Nanobody mutations against a cyanobacterial helix-turn-helix domain protein

The target was a helix-turn-helix domain protein from Cyanobacteriota, with this sequence: MLIYEAFHNTLKRYDISGKALARVAGVSESLVSQFRHGKKGVTDEMLDNLLQAMQKIAPGARKHFCSLVAGELVEGAGVENAIKEISAEDIPELLMAIARCCKSGESQVLQV

The starting nanobody, numbered sequentially along its chain, was: QVQLQESGGGLVQPGGSLRLSCAASGSTISNYVLGWYRQDPGKGRELVALIDPDGDADYAGSVKGRFTISRDNAKNTVYLEMSSLKPEDTAVYYCNAILPQGGGTPLSFWGQGTQVTVSS

Computed backbone of the complex, before any changes:
């Protein structure tokens, strides 16, 4: 799943409006709309800012986003004690994959 | 450093109504994004309603049309008016205040919670 698709689907999953996210993140509604619909990318720092705002609005939303990007079904593992935070060892690799997608566009990077 | 205190919870029959209040102290709430959340035992907190400084509100699908969030900046208070209450609305309800940081990590503050019980 592309990063902007995972972002869009997470907002829908948790009933977070683009306006609410933009307000909490301190960015324009236009930025949120263009990113979530794949019209423009964002920097690593901006993505982290948007995800932090998302987490403040809906606890658990960041974990859901990360599971979509990783292509794993965390909820389908039958574990009610799903990890509340991603382990420190997974965060650097996931962030690097997200950053590469943002810099090079949406195609080709995730085929490997 | 805003401090939040909820009140107005209690026991109500299905179909009944309650009004929750959240009084803020230590800072004015005019620039905060305010929210109500609820939590079942052993579960995470779920967004119920959110209201921004301009008064624009968002609601979870499960409560839309039944709950109304409002803010009174002069009284430094946020409200949740709940109607047509169902047993599944039983939870601890938390008030939340988020202060945007203009590109930095937003600050978030929680109340201690108030119990709402809808018994059939």
């Amino acid at each position: 799943m592309l990063i902007y698709e995972a972002f869009h689907n997470t907002l829908k999953r948790y009933d977070i409006s683009g306006k609410a996210l933009a307000r909490v993140a301190g960015v324009s509604e236009s930025l949120v709309s263009q990113f979530r619909h794949g019209k423009k990318g964002v920097t690593d720092e901006m993505l982290d800012n948007l995800l932090q705002a998302m987490q403040k609005i809906a606890p658990g939303a960041r974990k859901h986003f990360c599971s979509l990007v990783a292509g794993e079904l965390v909820e389908g593992a039958g574990v009610e004690n799903a990890i509340k935070e991603i382990s420190a060892e997974d965060i650097p690799e996931l962030l690097m994959a997200i950053a590469r997608c943002c810099k090079s566009g949406e195609s080709q990077v995730l085929q490997v | 450093q805003v401090q939040l205190q909820e009140s107005g919870g209690g026991l109500v029959q299905p179909g009944g109504s309650l009004r929750l209040s959240c009084a803020a102290s230590g800072s004015t709430i005019s620039n905060y994004v305010l929210g109500w959340y609820r939590q079942d035992p052993g579960k995470g907190r779920e967004l119920v309603a959110l209201i921004d400084p301009d008064g624009d509100a968002d609601y979870a699908g499960s409560v839309k049309g039944r709950f109304t969030i409002s803010r009174d900046n002069a009284k430094n208070t946020v409200y949740l008016e709940m109607s047509s209450l169902k047993p599944e609305d039983t939870a601890v309800y938390y008030c939340n205040a988020i202060l945007p940081q203009g590109g930095g990590t937003p600050l978030s503050f929680w109340g201690q919670g108030t119990q709402v019980t809808v018994s059939s």

All structures and binding effects described here were computed, and none was measured.

Step 1 made P106Q in CDR3 of the starting nanobody, the first template. Pro106 had rested against the target's Val24, Ala53 and Lys56. Predicted binding was much weaker, and the mutation was dropped. The variant could not be placed reliably on the target. Proline offers a compact nonpolar ring and restrains the backbone, and a flexible, polar glutamine probably supplied neither the fit nor the stiffness.

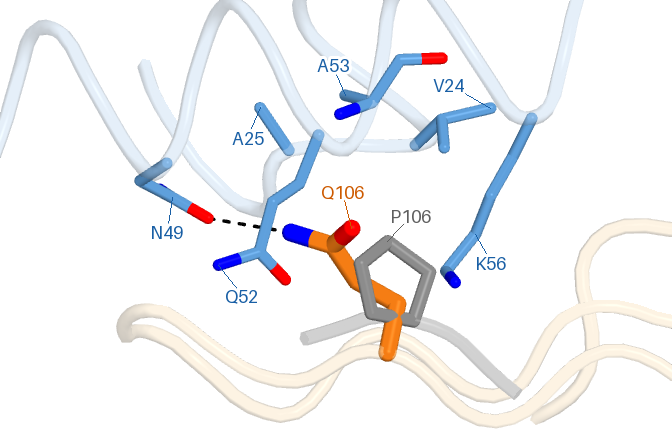
P106Q is shown with the old side chain in gray, the new one in orange, and target residues Val24, Ala25, Asn49, Gln52, Ala53 and Lys56 in blue. Throughout, dashed lines are the polar contacts of just the one model drawn; only those that persist from model to model count as bonds in the text.

Step 2 tried D54Q in CDR2, where Asp54 had formed a salt bridge with the target's Arg23. The calculation disfavored it, so the template stayed. Gln54 hydrogen-bonded to Arg23 instead. The nanobody's Gly103 gained a backbone-to-backbone hydrogen bond with target Ala25, while its Pro53 lost contact with Arg23. A neutral amide was probably a poorer partner than a carboxylate for this positively charged part of the target.

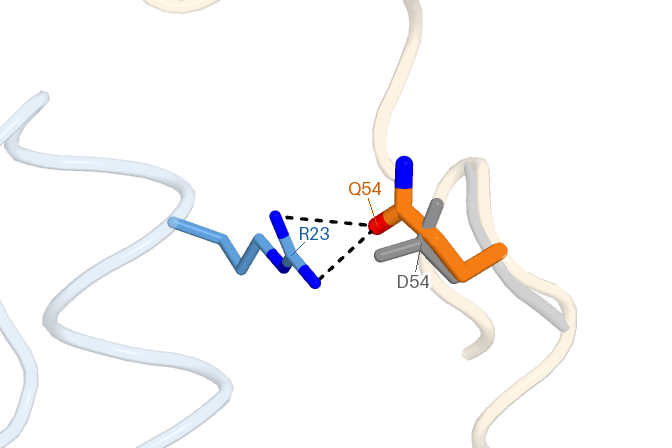
D54Q is shown beside target Arg23, with the old binder laid onto the new pose.

Step 3 introduced S108D in CDR3. Ser108 had lain against the target's Lys56. This mutation was expected to reduce affinity sharply and was not kept. No dependable binding mode emerged, even though an aspartate beside a lysine might suggest a salt bridge. The site may have had too little room, or too little access to water, for a carboxylate.

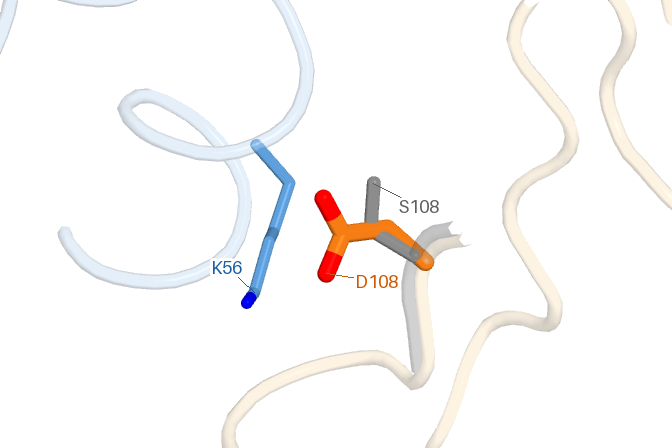
S108D is shown near target Lys56, with the variant laid onto the earlier design's pose.

Step 4 was P100F, at a CDR3 proline that had contacted the target's Arg23 and Val24. The calculation strongly disfavored the variant, and it was set aside. Its position on the target was uncertain. Phenylalanine is nonpolar like proline, but it may have been too large to sit against this helix, and it also removed a restraint on the loop.

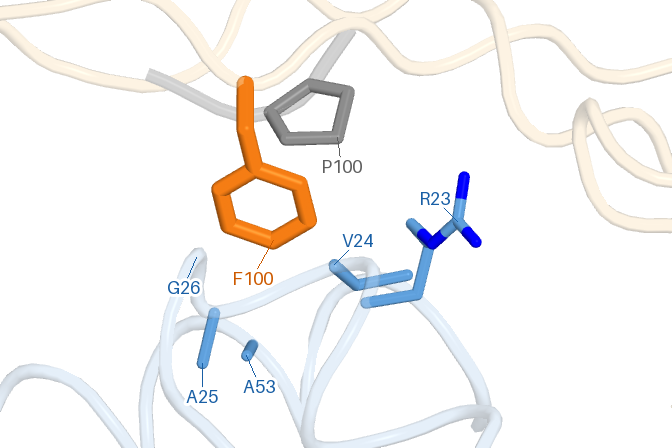
P100F is laid onto the earlier design's pose, with target Arg23, Val24, Ala25, Gly26 and Ala53.

Step 5 made S108W, again replacing the serine that lay against target Lys56. Predicted binding fell steeply, leaving the template unchanged. The modelling did not settle on a trustworthy complex. Tryptophan can lie along the hydrocarbon part of a lysine, but this result, together with the aspartate, suggested that position 108 had little space to spare.

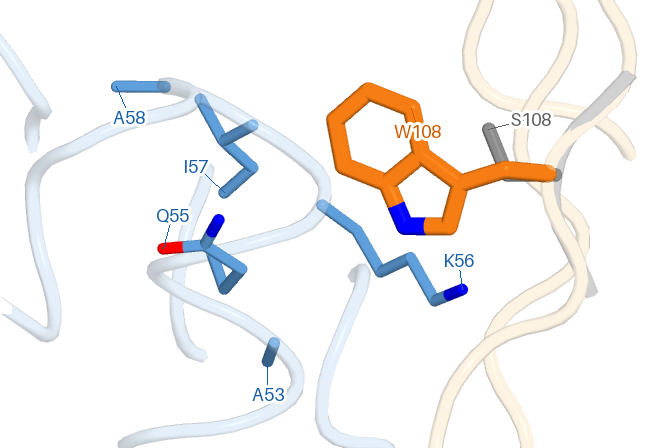
S108W is laid onto the earlier design's pose, with target Ala53, Gln55, Lys56, Ile57 and Ala58.

Step 6 tested N96E at the base of CDR3, where Asn96 had only grazed the target's Lys56. A large loss of affinity was predicted, and the mutation was discarded. The variant had no well-defined placement, and the faint original contact did little to explain why. One possibility was that a longer, charged side chain disturbed the support for the CDR3 loop.

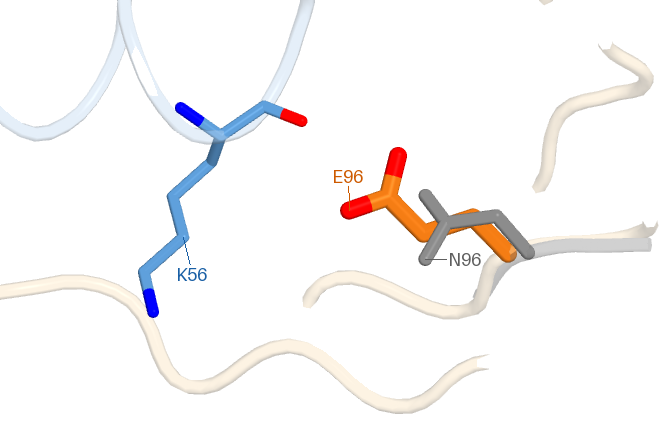
N96E is shown with target Lys56.

Step 7 introduced D56W in CDR2. The nanobody's Asp56 had lain along the target's Lys19 and formed a salt bridge with it. Predicted binding was weaker, so the aspartate was retained. Trp56 touched Lys19 and Ala20, but the salt bridge was gone. Elsewhere, the nanobody's Pro53 and Pro100 lost contact with Arg23, and its Ser108 with Lys56. The bulky indole may have shifted the nanobody enough to loosen these other contacts.

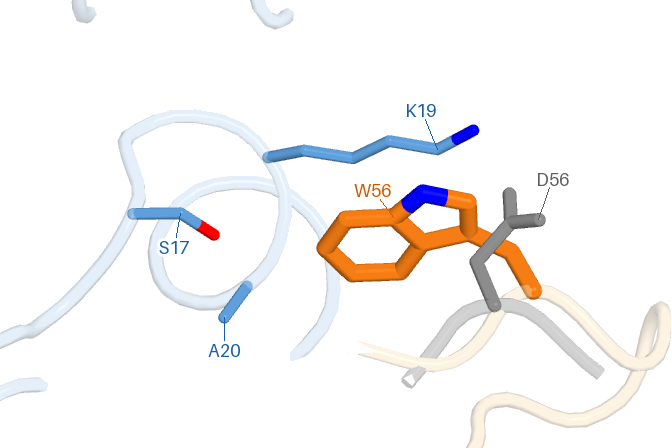
D56W is shown with target Ser17, Lys19 and Ala20.

Step 8 was P106K, at the proline seated against target Val24, Ala53 and Lys56. It was heavily disfavored by the calculation and went no further. As with glutamine, no reliable complex was obtained. Both replacements put a long, flexible chain with a polar tip on a largely nonpolar patch, which seemed the likely shared problem. Lysine would also have brought a positive charge close to Lys56.

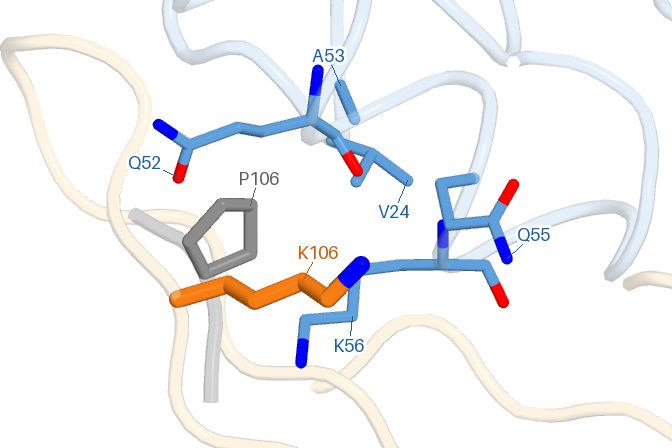
P106K is laid onto the earlier design's pose, with target Val24, Gln52, Ala53, Gln55 and Lys56.

Step 9 made D56F, replacing the aspartate that touched and paired with target Lys19. Predicted binding was about the same, and the template was left as it was. Phe56 lay against Lys19 without a salt bridge, and no other contact was lost. Nonpolar contact with the lysine's chain may have made up for the missing charge pair. This suggested that the trouble with tryptophan had come more from its size than from removing the charge.

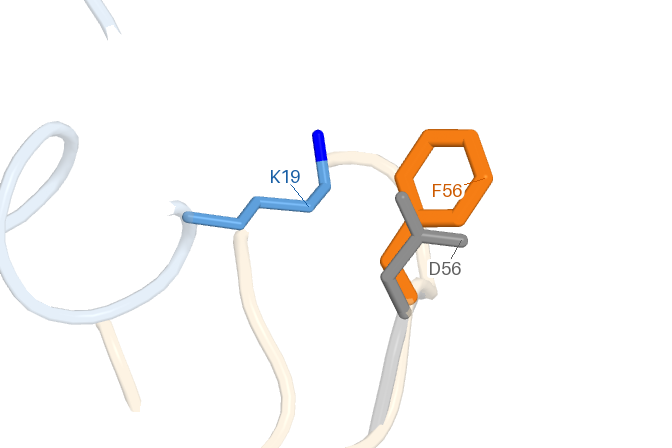
D56F is shown with target Lys19.

Step 10 tried P100Y, at the proline contacting target Arg23 and Val24. The mutation was expected to reduce affinity greatly and was not adopted. How the variant would sit on the target remained unresolved. Tyrosine and phenylalanine fared alike, which pointed to aromatic bulk or the loss of proline's rigidity, although the two explanations could not be separated.

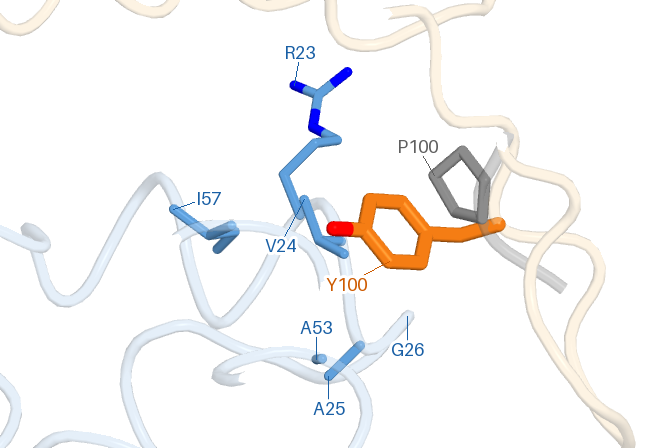
P100Y is laid onto the earlier design's pose, with target Arg23, Val24, Ala25, Gly26, Ala53 and Ile57.

Step 11 introduced P53V in CDR2, where Pro53 had rested against the target's Arg23. Predicted binding was stronger, and this variant became the template. Val53 kept the contact with Arg23. The neighboring Asp54 gave up its salt bridge to that arginine and, in the new template, paired with target Lys19. Valine is still small and nonpolar, and its freer backbone may have let CDR2 settle more comfortably against the helix.

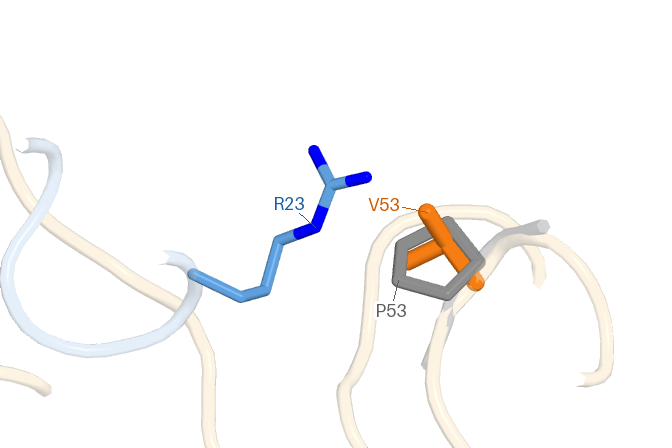
P53V is shown with target Arg23.

Step 12 applied S108P to the P53V template, in which Ser108 lay against target Lys56. The calculation disfavored it by a wide margin, so serine stayed. Pro108 made only marginal contact with Lys56. The nanobody's Thr105 lost both its hydrogen bond and its close contact with target Gln52, and Asp54 lost its salt bridge to Lys19. Proline is not large, but it restricts the backbone and lacks an amide hydrogen, so it probably distorted this end of CDR3.

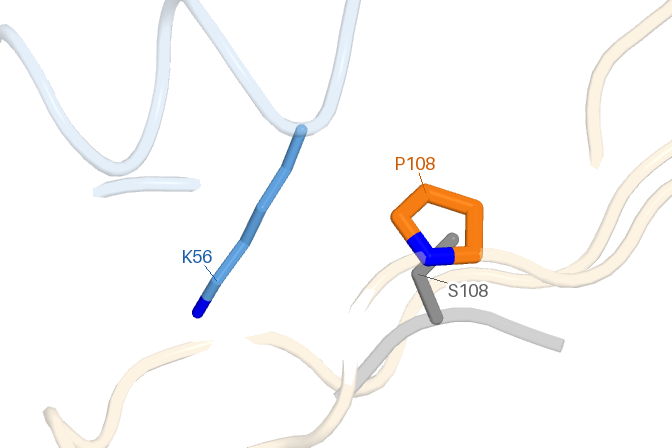
S108P is shown with target Lys56.

Step 13 was Y59F in CDR2, where Tyr59 had only brushed the target's Asp15. Expected affinity was essentially unchanged, and the mutation was not carried forward. Phe59 brushed Asp15 in much the same way. The tyrosine hydroxyl apparently contributed little at this edge of the interface.

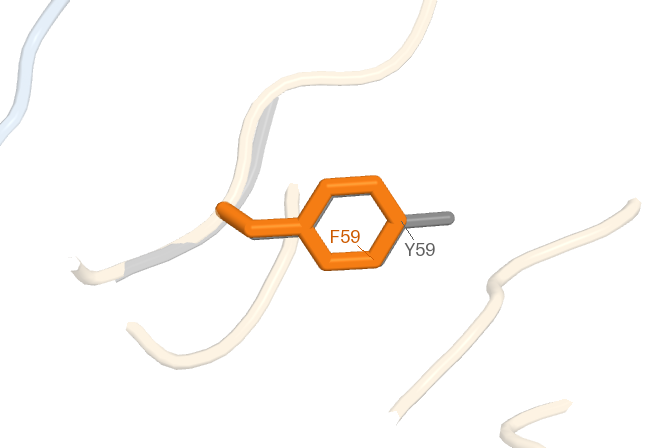
Y59F is shown, with no target residue close enough to be drawn.

Step 14 made G102S in CDR3, at a glycine with no consistent contact with the target. The calculation favored it, and the template became P53V/G102S. Ser102 had no consistent target contact either, so the contacts did not explain the gain. Replacing glycine narrows the range of shapes a backbone can take, which may have helped hold the loop in a suitable conformation.

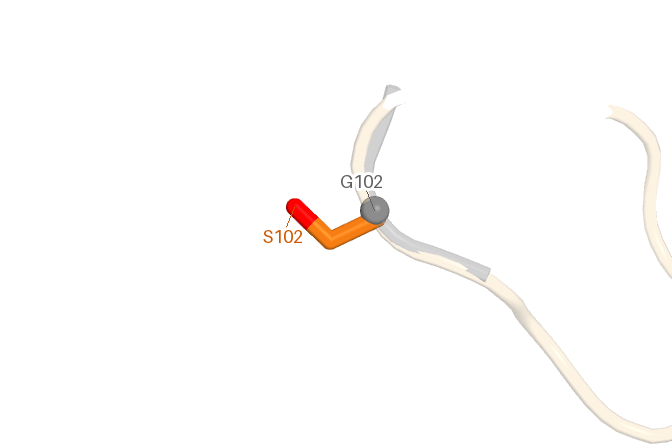
G102S is shown, with no target residue near enough to appear.

Step 15 applied S108P to the P53V/G102S template, where Ser108 made only light contact with target Lys56. Predicted binding was far weaker, and the template was retained. This time the variant could not be positioned with any certainty. A large penalty at such a lightly engaged residue suggested that the serine mattered for the shape of the loop, beyond its direct contact.

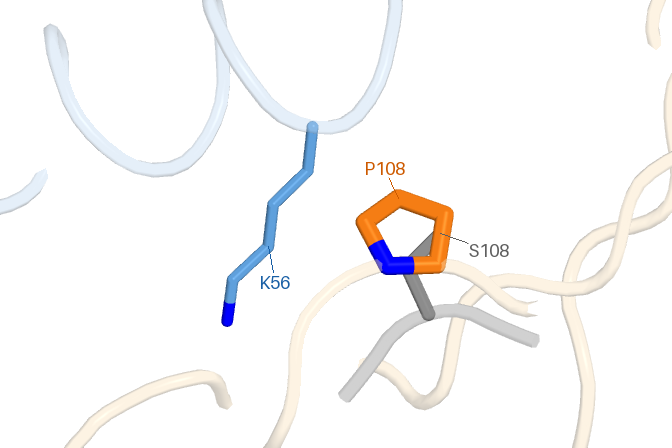
S108P is shown in the P53V/G102S background with target Lys56.

Step 16 tested Q101M in CDR3, where Gln101 had just skimmed the target's Val24. The mutation was expected to enhance affinity, and P53V/Q101M/G102S became the template. Met101 formed a backbone-to-backbone hydrogen bond with Val24. In this template the adjacent Ser102 also lay against target Gly26 and hydrogen-bonded to its backbone. Because the new bond at position 101 used main-chain atoms, methionine probably acted indirectly, helping the loop approach the end of the target helix.

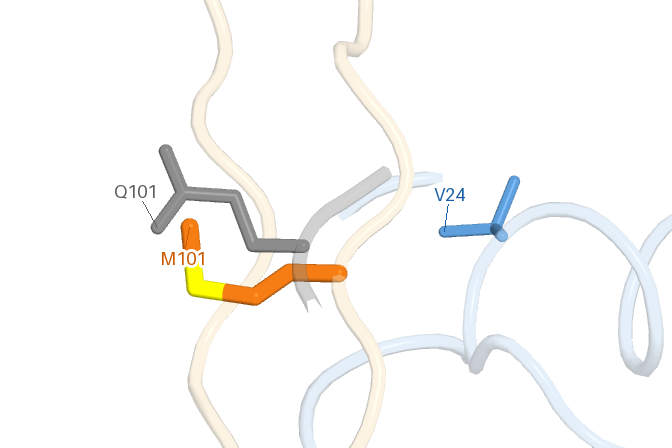
Q101M is shown with target Val24.

Step 17 introduced V53Y, replacing the valine that rested against target Arg23. A steep drop in affinity was predicted, so valine stayed. Tyr53 still touched Arg23 and even added a hydrogen bond to it, so the contacts alone did not account for the result. With proline tolerated and valine preferred, the position seemed to suit a compact nonpolar residue, and the aromatic ring may have fitted only with strain.

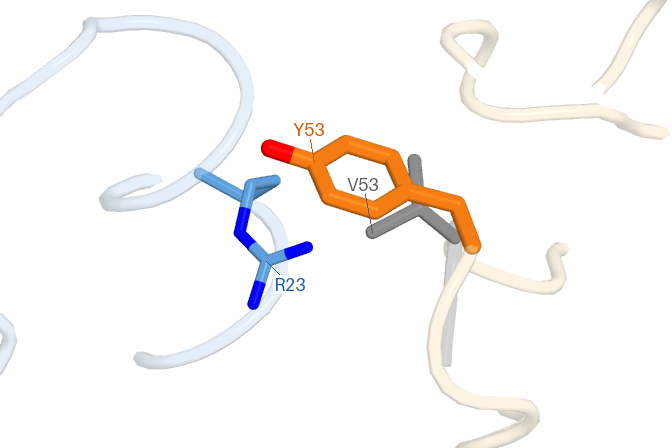
V53Y is shown with target Arg23.

Step 18 was S108N, with Ser108 lying against target Lys56 in the template. The calculation strongly disfavored the change, and it was dropped. Asn108 kept that contact and gained a hydrogen bond to the Lys56 backbone. However, the nanobody's Ser102 lost its hydrogen bond and contact with target Gly26, and framework residue Tyr37 lost contact with target Pro59. Even a modestly larger side chain seemed to displace the surrounding interface, in keeping with the other replacements at this position.

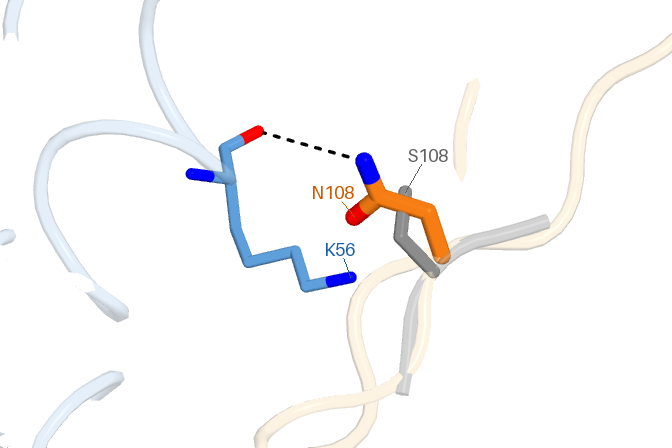
S108N is shown with target Lys56.

Step 19 made D58G in CDR2, where Asp58 had hydrogen-bonded to the target's Ser17. Predicted binding was much weaker, and the aspartate was kept. Gly58 made no lasting contact with the target. Over in CDR3, Ser102 lost its hydrogen bond and contact with Gly26, and Pro106 no longer touched Ala53. Removing a polar anchor while loosening the backbone probably allowed the whole nanobody to shift.

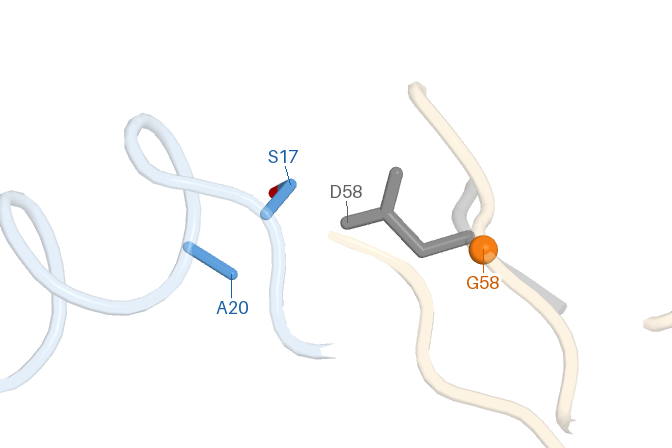
D58G is shown with target Ser17 and Ala20.

The best design overall was P53V/Q101M/G102S, from step 16. Its predicted binding was far stronger than that of the starting nanobody, and its interface was modelled with confidence. Its sequence was: QVQLQESGGGLVQPGGSLRLSCAASGSTISNYVLGWYRQDPGKGRELVALIDVDGDADYAGSVKGRFTISRDNAKNTVYLEMSSLKPEDTAVYYCNAILPMSGGTPLSFWGQGTQVTVSS

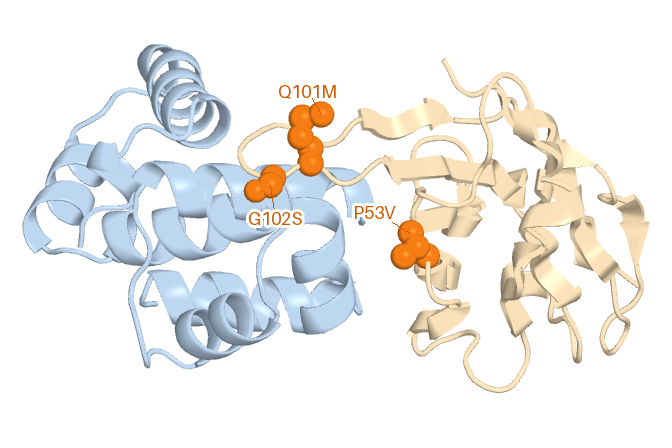
The whole final complex is shown with the target in pale blue, the binder in pale orange, and the side chains that differ from the start as orange spheres.

The predictions favored a binder that covered the target's Val24, Ala53, Ile57 and the chain of Lys56 with nonpolar side chains. The nanobody's Val33, Ile98, Pro100 and Pro106 did this. Both prolines were best left alone, since aromatics at 100 and long polar residues at 106 were strongly disfavored. Around that center, Thr105 hydrogen-bonded to target Gln52, Tyr37 hydrogen-bonded to the Ile57 backbone, and Tyr37 and Trp110 lay against target Pro59. Apart from the prolines, these positions were not varied, so their roles rested on the modelled structure alone.

Opposite the target's Lys19 and Arg23, the predictions favored an acidic CDR2 with a compact valine at 53. Asp52 paired with Arg23, and Asp54 and Asp56 with Lys19, while Asp58 hydrogen-bonded to Ser17 and the Gly61 backbone to Asp15. Position 56 accepted phenylalanine without gain, and 59 was indifferent to losing its hydroxyl. In CDR3, methionine at 101 and serine at 102 were preferred, and they reached the backbone of target Val24 and Gly26.

The calculations argued against large rings at 53 and 108, tryptophan at 56, glutamine at 54, glycine at 58, and acids at 96 or 108, despite the nearby Lys56. Serine was preferred to every replacement tried at 108. Overall, the predictions favored modest changes that preserved the fit of both loops over side chains that gained a local hydrogen bond at the expense of that fit.